# Substitutions in a nanobody against a mannitol dehydrogenase domain

The target is a mannitol dehydrogenase C-terminal domain-containing protein from Actinomycetes: MALLNGSHSLLAYAGTIVGHETVADAIGDERCRSWVEAWWDEACRQLPLPGDELDAYRAALLDRFANPNIRHALAQIAGDGSLKLPVRIVPTLRAEVAAGRTPTGAARVIAAWVLHLRGLGAPVKDVNAERLTPLAEGTLDESVGKVLTFLDADLPGVREAVLAAAQELAASAS

The starting binder is a 114-residue nanobody: QVQLVESGGGLVQAEGSLRLSCLVSGDTSSVLLLGWYRQAPGKQREFVARITRRGRTNYADSVRGRFTISKDNSKKTLYLQMGSLQPEDTAVYYCRLLGLNVYWGQGTQVTVSS

Backbone model:
């Protein structure tokens, strides 16, 4: 479930920022597919499964995401990121940092959420909206720092990775 | 630096209309989106509408169908056309710009009488 839920969050925030409305539309964009694969590379390191089983599962997930008969609205999936990201993304990010790696895939999800809070992509709908509003203010770097503090994810190298990913994604915003 | 100045607020009777304007001055080369927010007395500032650089729009559910956001890039002006106004729309309306930073205007008062 971690692979499915984490990629839904990535597509909900980054996919809407680059102009997509559904999971199927987003996964049809090679950029979004590459972002999902990078996230899966990180998340799969935490799963106690053989590599060929992980490969088959990832292929099945891509097929499911691409199915146009399964209409998943990205804006709906984007809801309650403050509850979802600490469970879906932060544990993998911590594991990557602890292993001495830069968590580029996990950082991209957080970067997309920072931009979402700042008004790009899907509208913000969150049970913690009052706590989130101040995190969106200021420069992008200031906002990244505040979001990482909120997520308890301000670990070595993470701020720089999130900021770089946010700058890249903002340049691609539709 | 960017500056935002709202205008067009005022007193209007229920079911009436107003058009708000927001003049944007300064360096606009990095603008990502423009938007309108509002704050009623005793409430938190809330989203009303936004428009991206490429013209995509989004609206709060409470105003969809009644309000229209638009921009005129040649005049550096953001608009909010408000129709079918109700007393619940009474608030200070703020213009917001997302670019390299987040900028807010000083606000314009809209009061809808019953």
């Amino acid at each position: 479930m971690a692979l499915l839920n984490g990629s839904h969050s990535l597509l909900a925030y980054a996919g809407t920022i680059v102009g997509h409305e559904t999971v199927a539309d987003a996964i049809g964009d090679e950029r979004c597919r590459s972002w999902v694969e990078a996230w899966w590379d990180e998340a799969c390191r935490q799963l106690p499964l053989p590599g060929d089983e992980l490969d088959a599962y990832r292929a099945a997930l891509l097929d499911r995401f691409a199915n146009p008969n399964i209409r998943h609205a990205l804006a709906q999936i984007a809801g309650d990121g403050s509850l979802k990201l600490p469970v879906r993304i932060v544990p993998t990010l911590r594991a990557e940092v602890a292993a001495g790696r830069t968590p580029t895939g996990a950082a991209r999800v957080i970067a997309a959420w920072v931009l979402h809070l700042r008004g790009l992509g899907a509208p913000v709908k969150d049970v913690n909206a009052e706590r989130l509003t101040p995190l969106a203010e200021g420069t992008l770097d200031e906002s990244v720092g505040k979001v990482l503090t909120f997520l308890d994810a301000d670990l070595p190298g993470v701020r720089e990775a999130v900021l770089a990913a946010a700058q890249e994604l903002a340049a691609s915003a539709s | 630096q960017v500056q935002l100045v709202e205008s067009g607020g005022g007193l209007v009777q229920a079911e009436g209309s107003l058009r708000l304007s927001c003049l944007v001055s300064g360096d606009t080369s990095s603008v990502l989106l423009l938007g309108w927010y509002r704050q009623a007395p005793g409430k938190q500032r809330e989203f009303v509408a936004r428009i991206t650089r490429r013209g995509r729009t989004n609206y709060a559910d409470s105003v969809r169908g009644r309000f229209t956001i638009s921009k005129d890039n040649s005049k550096k002006t953001l608009y909010l056309q408000m129709g079918s106004l109700q007393p619940e729309d009474t608030a200070v309306y703020y213009c917001r710009l997302l670019g390299l930073n987040v900028y807010w205007g000083q606000g314009t008062q809209v009061t809808v009488s019953s």

The site of interest combines helices and loops, mainly between target Leu117 and Leu140, with Gly19 and the C-terminal end nearby. Residues are numbered sequentially along each chain, without an antibody numbering scheme.

Every structure and outcome here comes from computation, and nothing has been measured. Each mutant is built on and compared with the best design so far, called the template. The first template is the starting binder, which cannot be placed reliably on the target.

## L33T + T52D + L100I

This mutant changes binder Leu33 in CDR1, Thr52 in CDR2 and Leu100 in CDR3, none of which has a known partner. Afterwards, the binder is predicted to hold the target more loosely than the template does. Its placement remains uncertain, and no single substitution can be blamed.

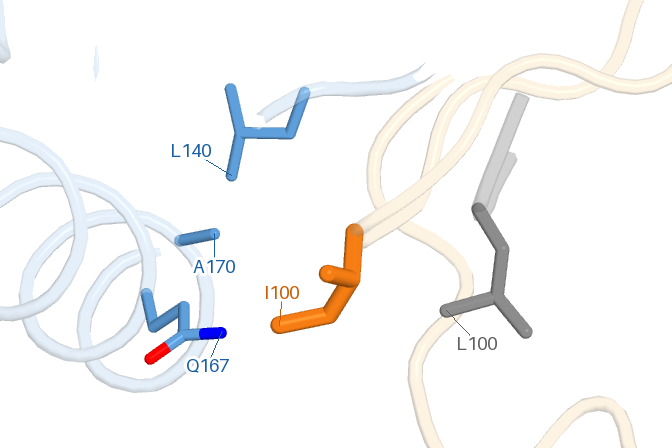
L100I near target Leu140, Gln167 and Ala170, with the old side chain gray, the new one orange and target residues blue. The close-ups each come from a single predicted structure, whose polar contacts are dashed; only those that persist from model to model count as bonds in the text.

## V102I

Binder Val102, in CDR3 and without assignable contacts, gains a methylene group. Predicted affinity diminishes. There is still no trustworthy interface to explain why.

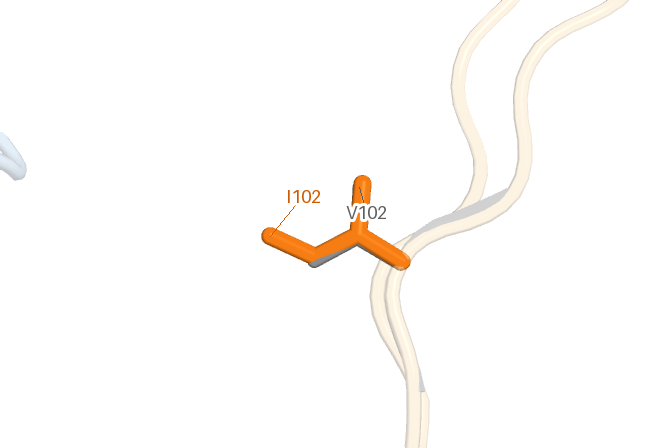
V102I, with the old binder overlaid on the new pose and no target residue close enough to draw.

## L32E

A carboxylate replaces hydrophobic Leu32 in the binder's CDR1, whose partners are likewise unknown. Modelled recognition of the target is poorer. The binder finds no dependable position, leaving the cause open.

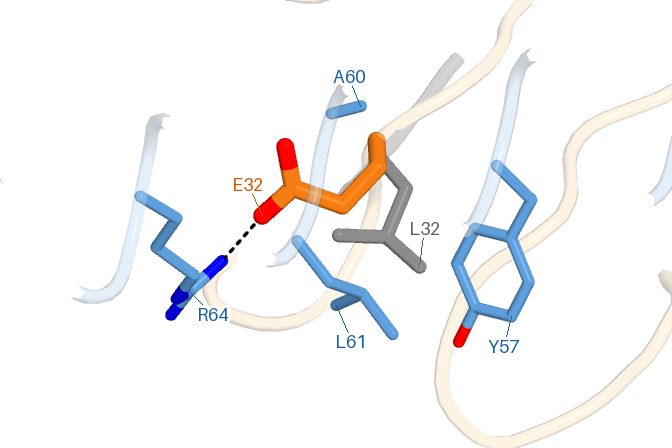
L32E, with the old binder overlaid on the new pose, near target Tyr57, Ala60, Leu61 and Arg64.

## L100I

Binder Leu100, still without defined contacts, is now changed alone to its β-branched isomer. The computed complex appears less stable than the template's. Reshaping this hydrophobic side chain does not settle the binder onto a site.

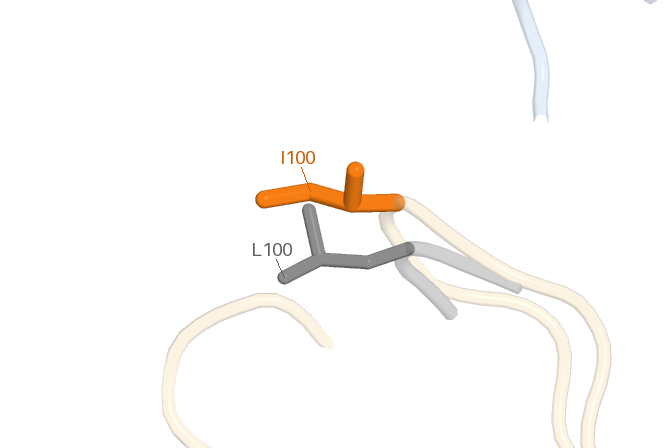
L100I, with no target residue close enough to draw.

## R96E

This substitution reverses the charge of binder Arg96 in CDR3, which has no established partner. It weakens predicted binding. No reliable contacts emerge, so the starting design remains the template.

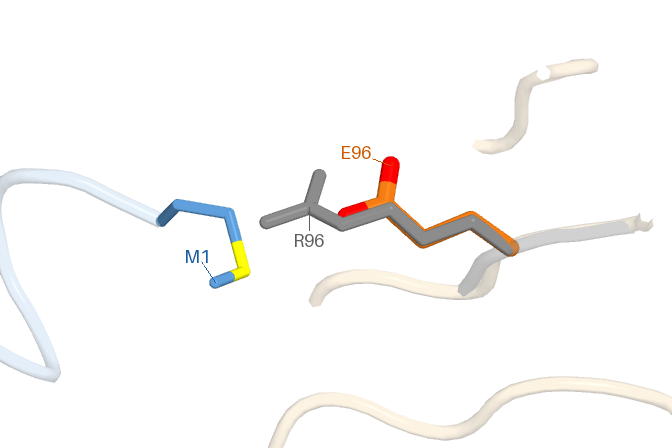
R96E, with the old binder overlaid on the new pose, near target Met1.

## L100E

Binder Leu100, its surroundings still undefined, becomes an acidic residue. The binder is now predicted to hold the target far more tightly, and L100E enters the template.

A credible pose appears, with a backbone-to-backbone hydrogen bond between Glu100 and target Leu140. That bond does not use the carboxylate, so it cannot itself explain the preference for glutamate. Perhaps a polar side chain suits an exposed loop position better than leucine or isoleucine.

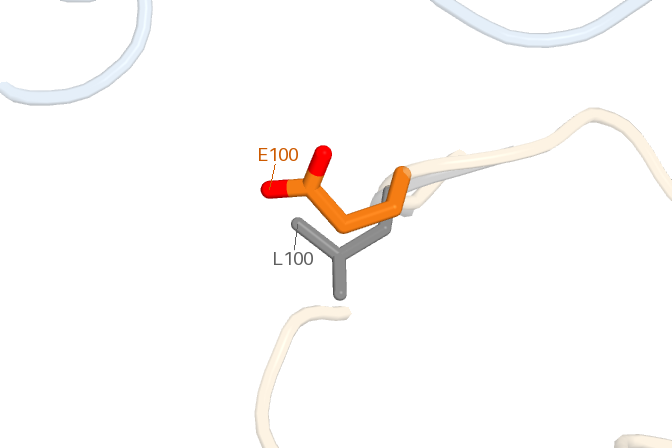
L100E, with no target residue close enough to draw.

## L33Y + R96Q + V102R

In the template, binder Leu33 rests against target Gly119 and Leu120, Arg96 hydrogen-bonds to the backbone of target Arg118, and Val102 lies against target Glu137. With all three replaced, predicted affinity falls sharply.

The pose becomes unreliable. Tyrosine may crowd the target loop, glutamine may not reach the backbone, or the new arginine may be repelled by target Arg118, but these effects cannot be separated.

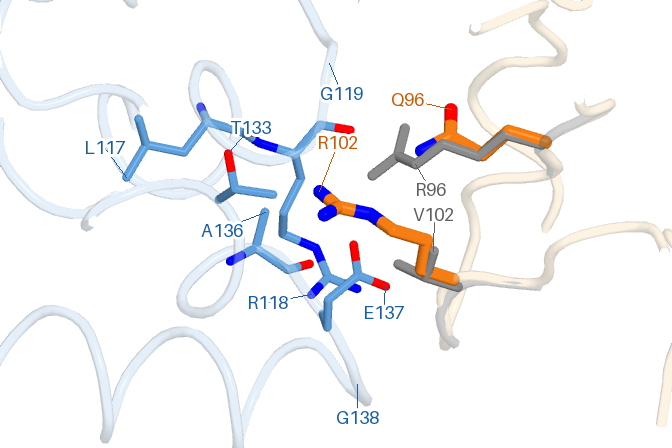
V102R and R96Q, overlaid on the template's pose, near target Arg118, Gly119, Glu137 and Gly138.

## R56Q + R96Y + G99W

Binder Arg56 in CDR2 grazes target Thr16, Gly19 and Ser174. In CDR3, Arg96 bonds to the backbone of target Arg118, which Gly99 also brushes. Modelled recognition by this mutant is far poorer.

No dependable pose survives. Losing Arg96 is a plausible cause, shared with the previous mutant, although replacing flexible glycine with tryptophan could equally disturb CDR3.

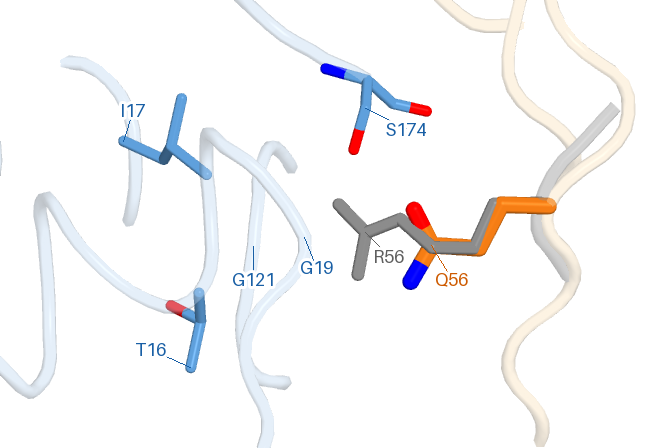
R56Q, overlaid on the template's pose, near target Thr16, Gly19, Gly121 and Ser174.

## V102I

Isoleucine is tried with Glu100 present, where binder Val102 sits against target Glu137. The computed complex appears much less stable, and the binder can no longer be placed with confidence. The contacts do not explain so large a response to so conservative a change.

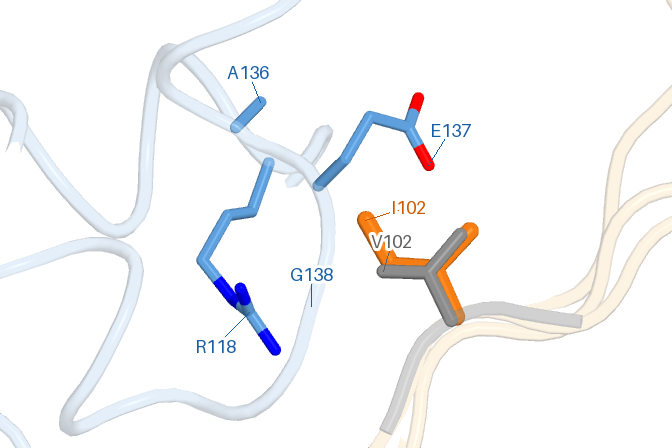
V102I near target Arg118, Ala136, Glu137 and Gly138.

## N101T

Binder Asn101 in CDR3 lies along target Gly138 and Thr139. Substituting threonine leaves predicted binding about as it is, and the template keeps asparagine.

Thr101 hydrogen-bonds to the backbone of both residues and stays against Thr139, but binder Glu100 loses its bond to target Leu140. Gain and loss may cancel, so new hydrogen bonds need not mean a better interface.

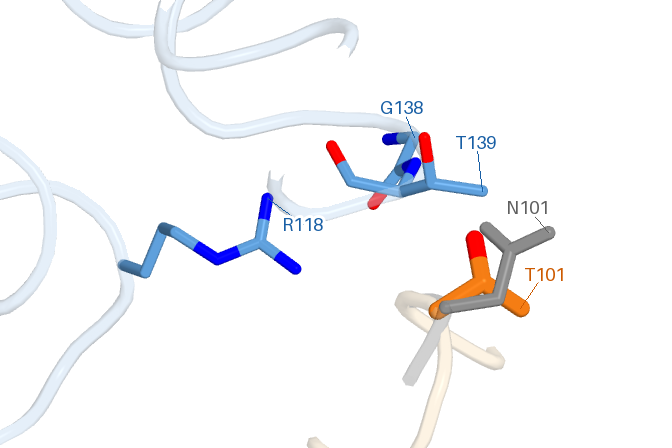
N101T near target Arg118, Gly138 and Thr139.

## L33A

Binder Leu33, which leans on target Gly119 and Leu120, is trimmed to a methyl group. The binder is predicted to hold the target far more tightly, and L33A joins L100E in the template.

Ala33 only skims Leu120, so added contact at this position is not the explanation. Leucine may have obstructed the target loop, which alanine allows to seat better. The earlier mutant containing Tyr33 fits that reading without proving it.

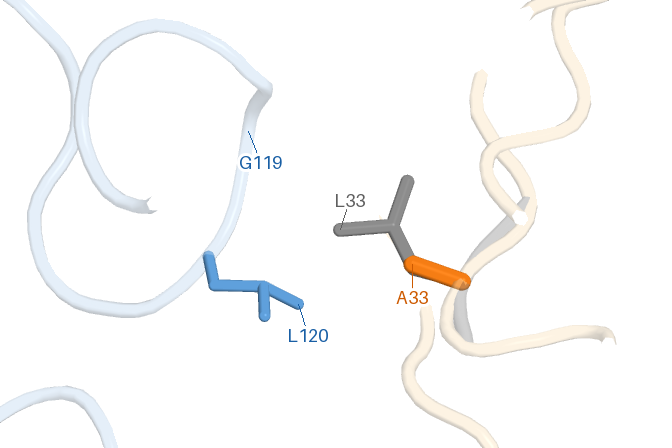
L33A near target Gly119 and Leu120.

## N101F

Binder Asn101, still against target Gly138 and Thr139, becomes aromatic. Predicted affinity drops steeply.

Phe101 keeps contact with Thr139 but loses Gly138. Since asparagine and threonine are both accommodated, this stretch of exposed backbone probably favors a compact polar neighbor over a bulky ring.

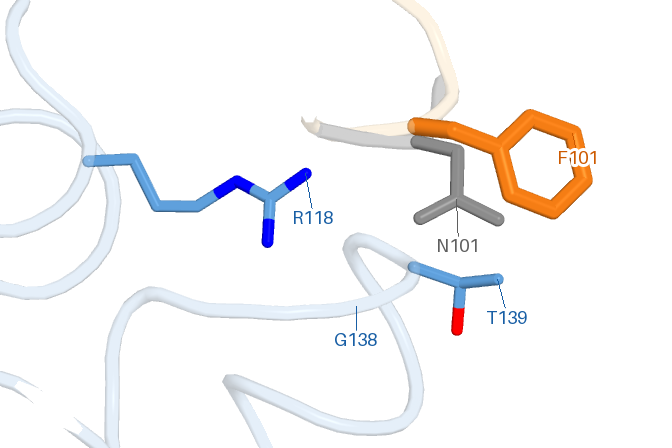
N101F near target Arg118, Gly138 and Thr139.

## R50L

Binder Arg50 in CDR2 hydrogen-bonds to the backbone of target Gly119 and Gly121 and presses against Gly119. With leucine here, modelled recognition is far poorer.

The pose is no longer credible. Glycines leave backbone carbonyls accessible to a long donor such as arginine, whereas the leucine side chain cannot hydrogen-bond. Arg50 is therefore likely an anchor.

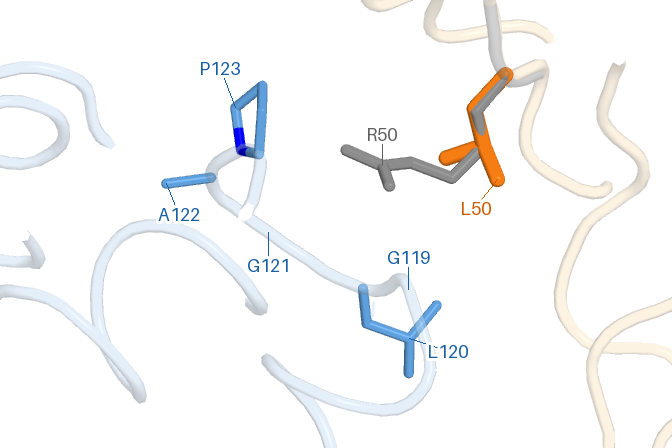
R50L, overlaid on the template's pose, near target Gly119, Leu120, Gly121 and Pro123.

## V102I

With Ala33 in the template, binder Val102 makes only light contact with target Arg118, Ala136, Glu137 and Gly138. Carrying isoleucine, the computed complex appears much less stable.

Ile102 settles against Arg118, while binder Asn101 loses contact with target Gly138. In this background, the extra bulk may lever CDR3 away from the target backbone.

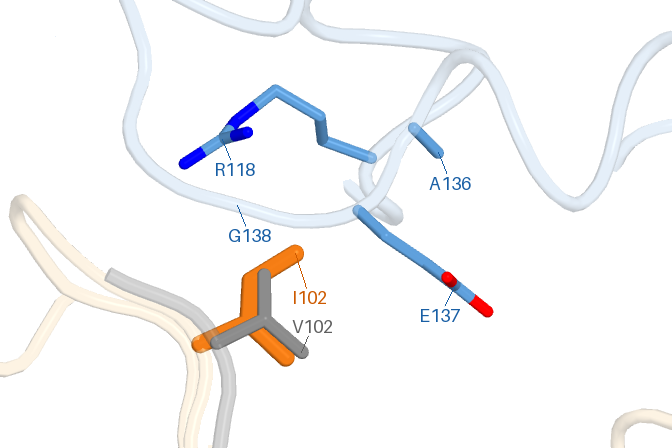
V102I near target Arg118, Ala136, Glu137 and Gly138.

## L98K

Binder Leu98 in CDR3 nestles against target Arg118 and Leu120. Substituting lysine greatly weakens predicted binding.

The binder loses its defined placement. A likely reason is that lysine puts a positive charge beside Arg118, where a nonpolar side chain could cover the arginine's aliphatic stem.

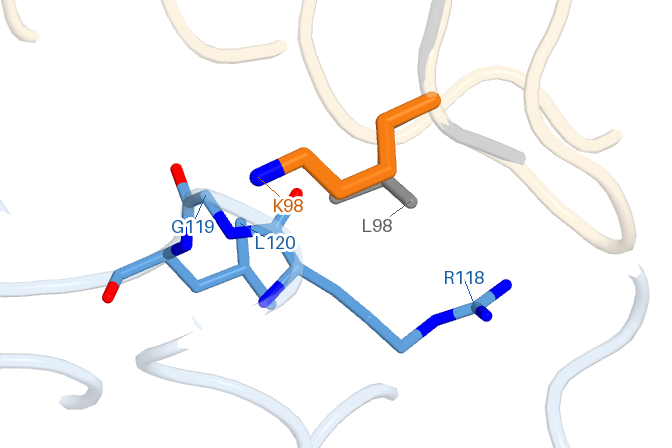
L98K, overlaid on the template's pose, near target Arg118, Gly119 and Leu120.

## V102Q

Binder Val102, lightly touching target Arg118 and Ala136 through Gly138, becomes longer and polar. The binder is predicted to hold the target far more loosely.

No reliable pose remains to show why. Glutamine lacks valine's β-branching, which may help keep this part of CDR3 extended, though isoleucine's results show that branching alone is insufficient.

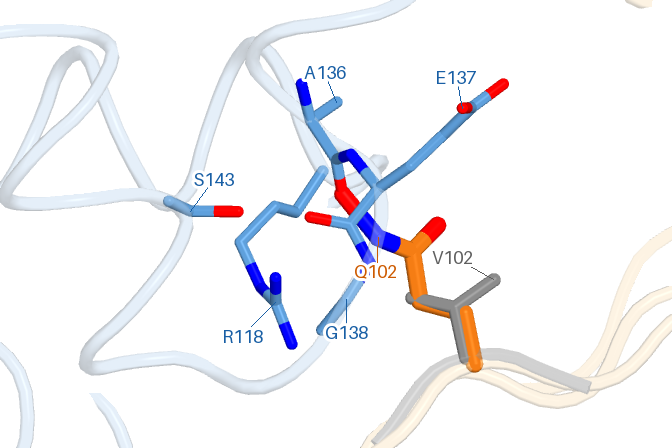
V102Q near target Arg118, Glu137, Gly138 and Ser143.

## N58A + L98V + V102I

Binder Asn58 in CDR2 brushes target Gly121 and Pro123, Leu98 lies against target Arg118 and Leu120, and Val102 retains its light contacts. Predicted affinity improves over the template, and all three substitutions are kept.

Ala58 fits against Pro123, and Val98 keeps Arg118 while releasing Leu120. Ile102 contacts Arg118 and Glu137 and forms a backbone-to-backbone hydrogen bond with Gly138. Elsewhere, binder Arg96 gains a salt bridge to Glu137, Trp104 comes against that same glutamate, and Gly99 hydrogen-bonds through its backbone to Arg118. Binder Arg50 loses its packing against Gly119 but keeps its hydrogen bonds.

Isoleucine at 102 is unfavorable whenever tried alone, so context evidently matters. Shrinking residue 98 may make room for it beside Arg118, but no mutant isolates the contributions.

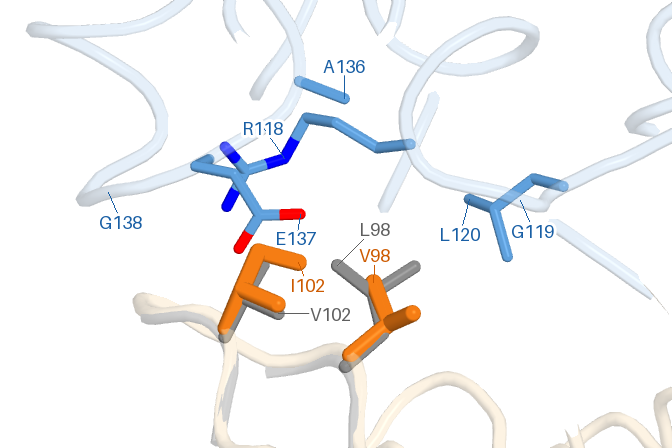
V102I and L98V near target Arg118, Leu120, Glu137 and Gly138.

## The resulting design

The best design carries L33A + N58A + L98V + L100E + V102I, has a confidently modelled interface, and is predicted to bind far better than the start.

Its sequence is: QVQLVESGGGLVQAEGSLRLSCLVSGDTSSVLALGWYRQAPGKQREFVARITRRGRTAYADSVRGRFTISKDNSKKTLYLQMGSLQPEDTAVYYCRLVGENIYWGQGTQVTVSS

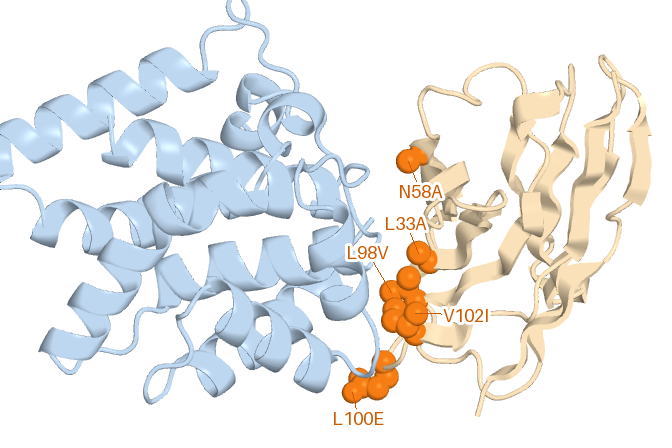
The final complex, with the target pale blue, the binder pale orange and side chains that differ from the start as orange spheres.

## What this target wants from a binder

The predictions favor a binder that engages exposed backbone along two target segments, Arg118 to Gly121 and Glu137 to Leu140. Binder Arg50 serves the first as a long hydrogen-bond donor. Arg96 links both, bonding to the Arg118 backbone and pairing with Glu137, although its importance is never tested alone in a reliable pose.

The rest of CDR3 does best with a compact nonpolar residue at 98, glutamate at 100 and a small polar residue at 101, with Gly99 contributing its backbone. Position 102 favors valine, or isoleucine in the company of Val98 and Ala58. Alanine suits position 33 beside target Leu120 and fits at 58 against target Pro123.

Around this core, binder Leu32 meets target Leu120 and binder Thr52, Arg54 and Arg56 gather around target Ser174. From the framework, Phe47, Asp61, Gln44 and Trp104 contact target Pro123, Lys125, Glu130 and Glu137, respectively. These roles rest mainly on the modelled structure.

The predictions argue against bulk at binder positions 33 and 101, leucine or isoleucine at 100, a positive charge at 98, glutamine at 102, and removing the hydrogen-bond donor at 50.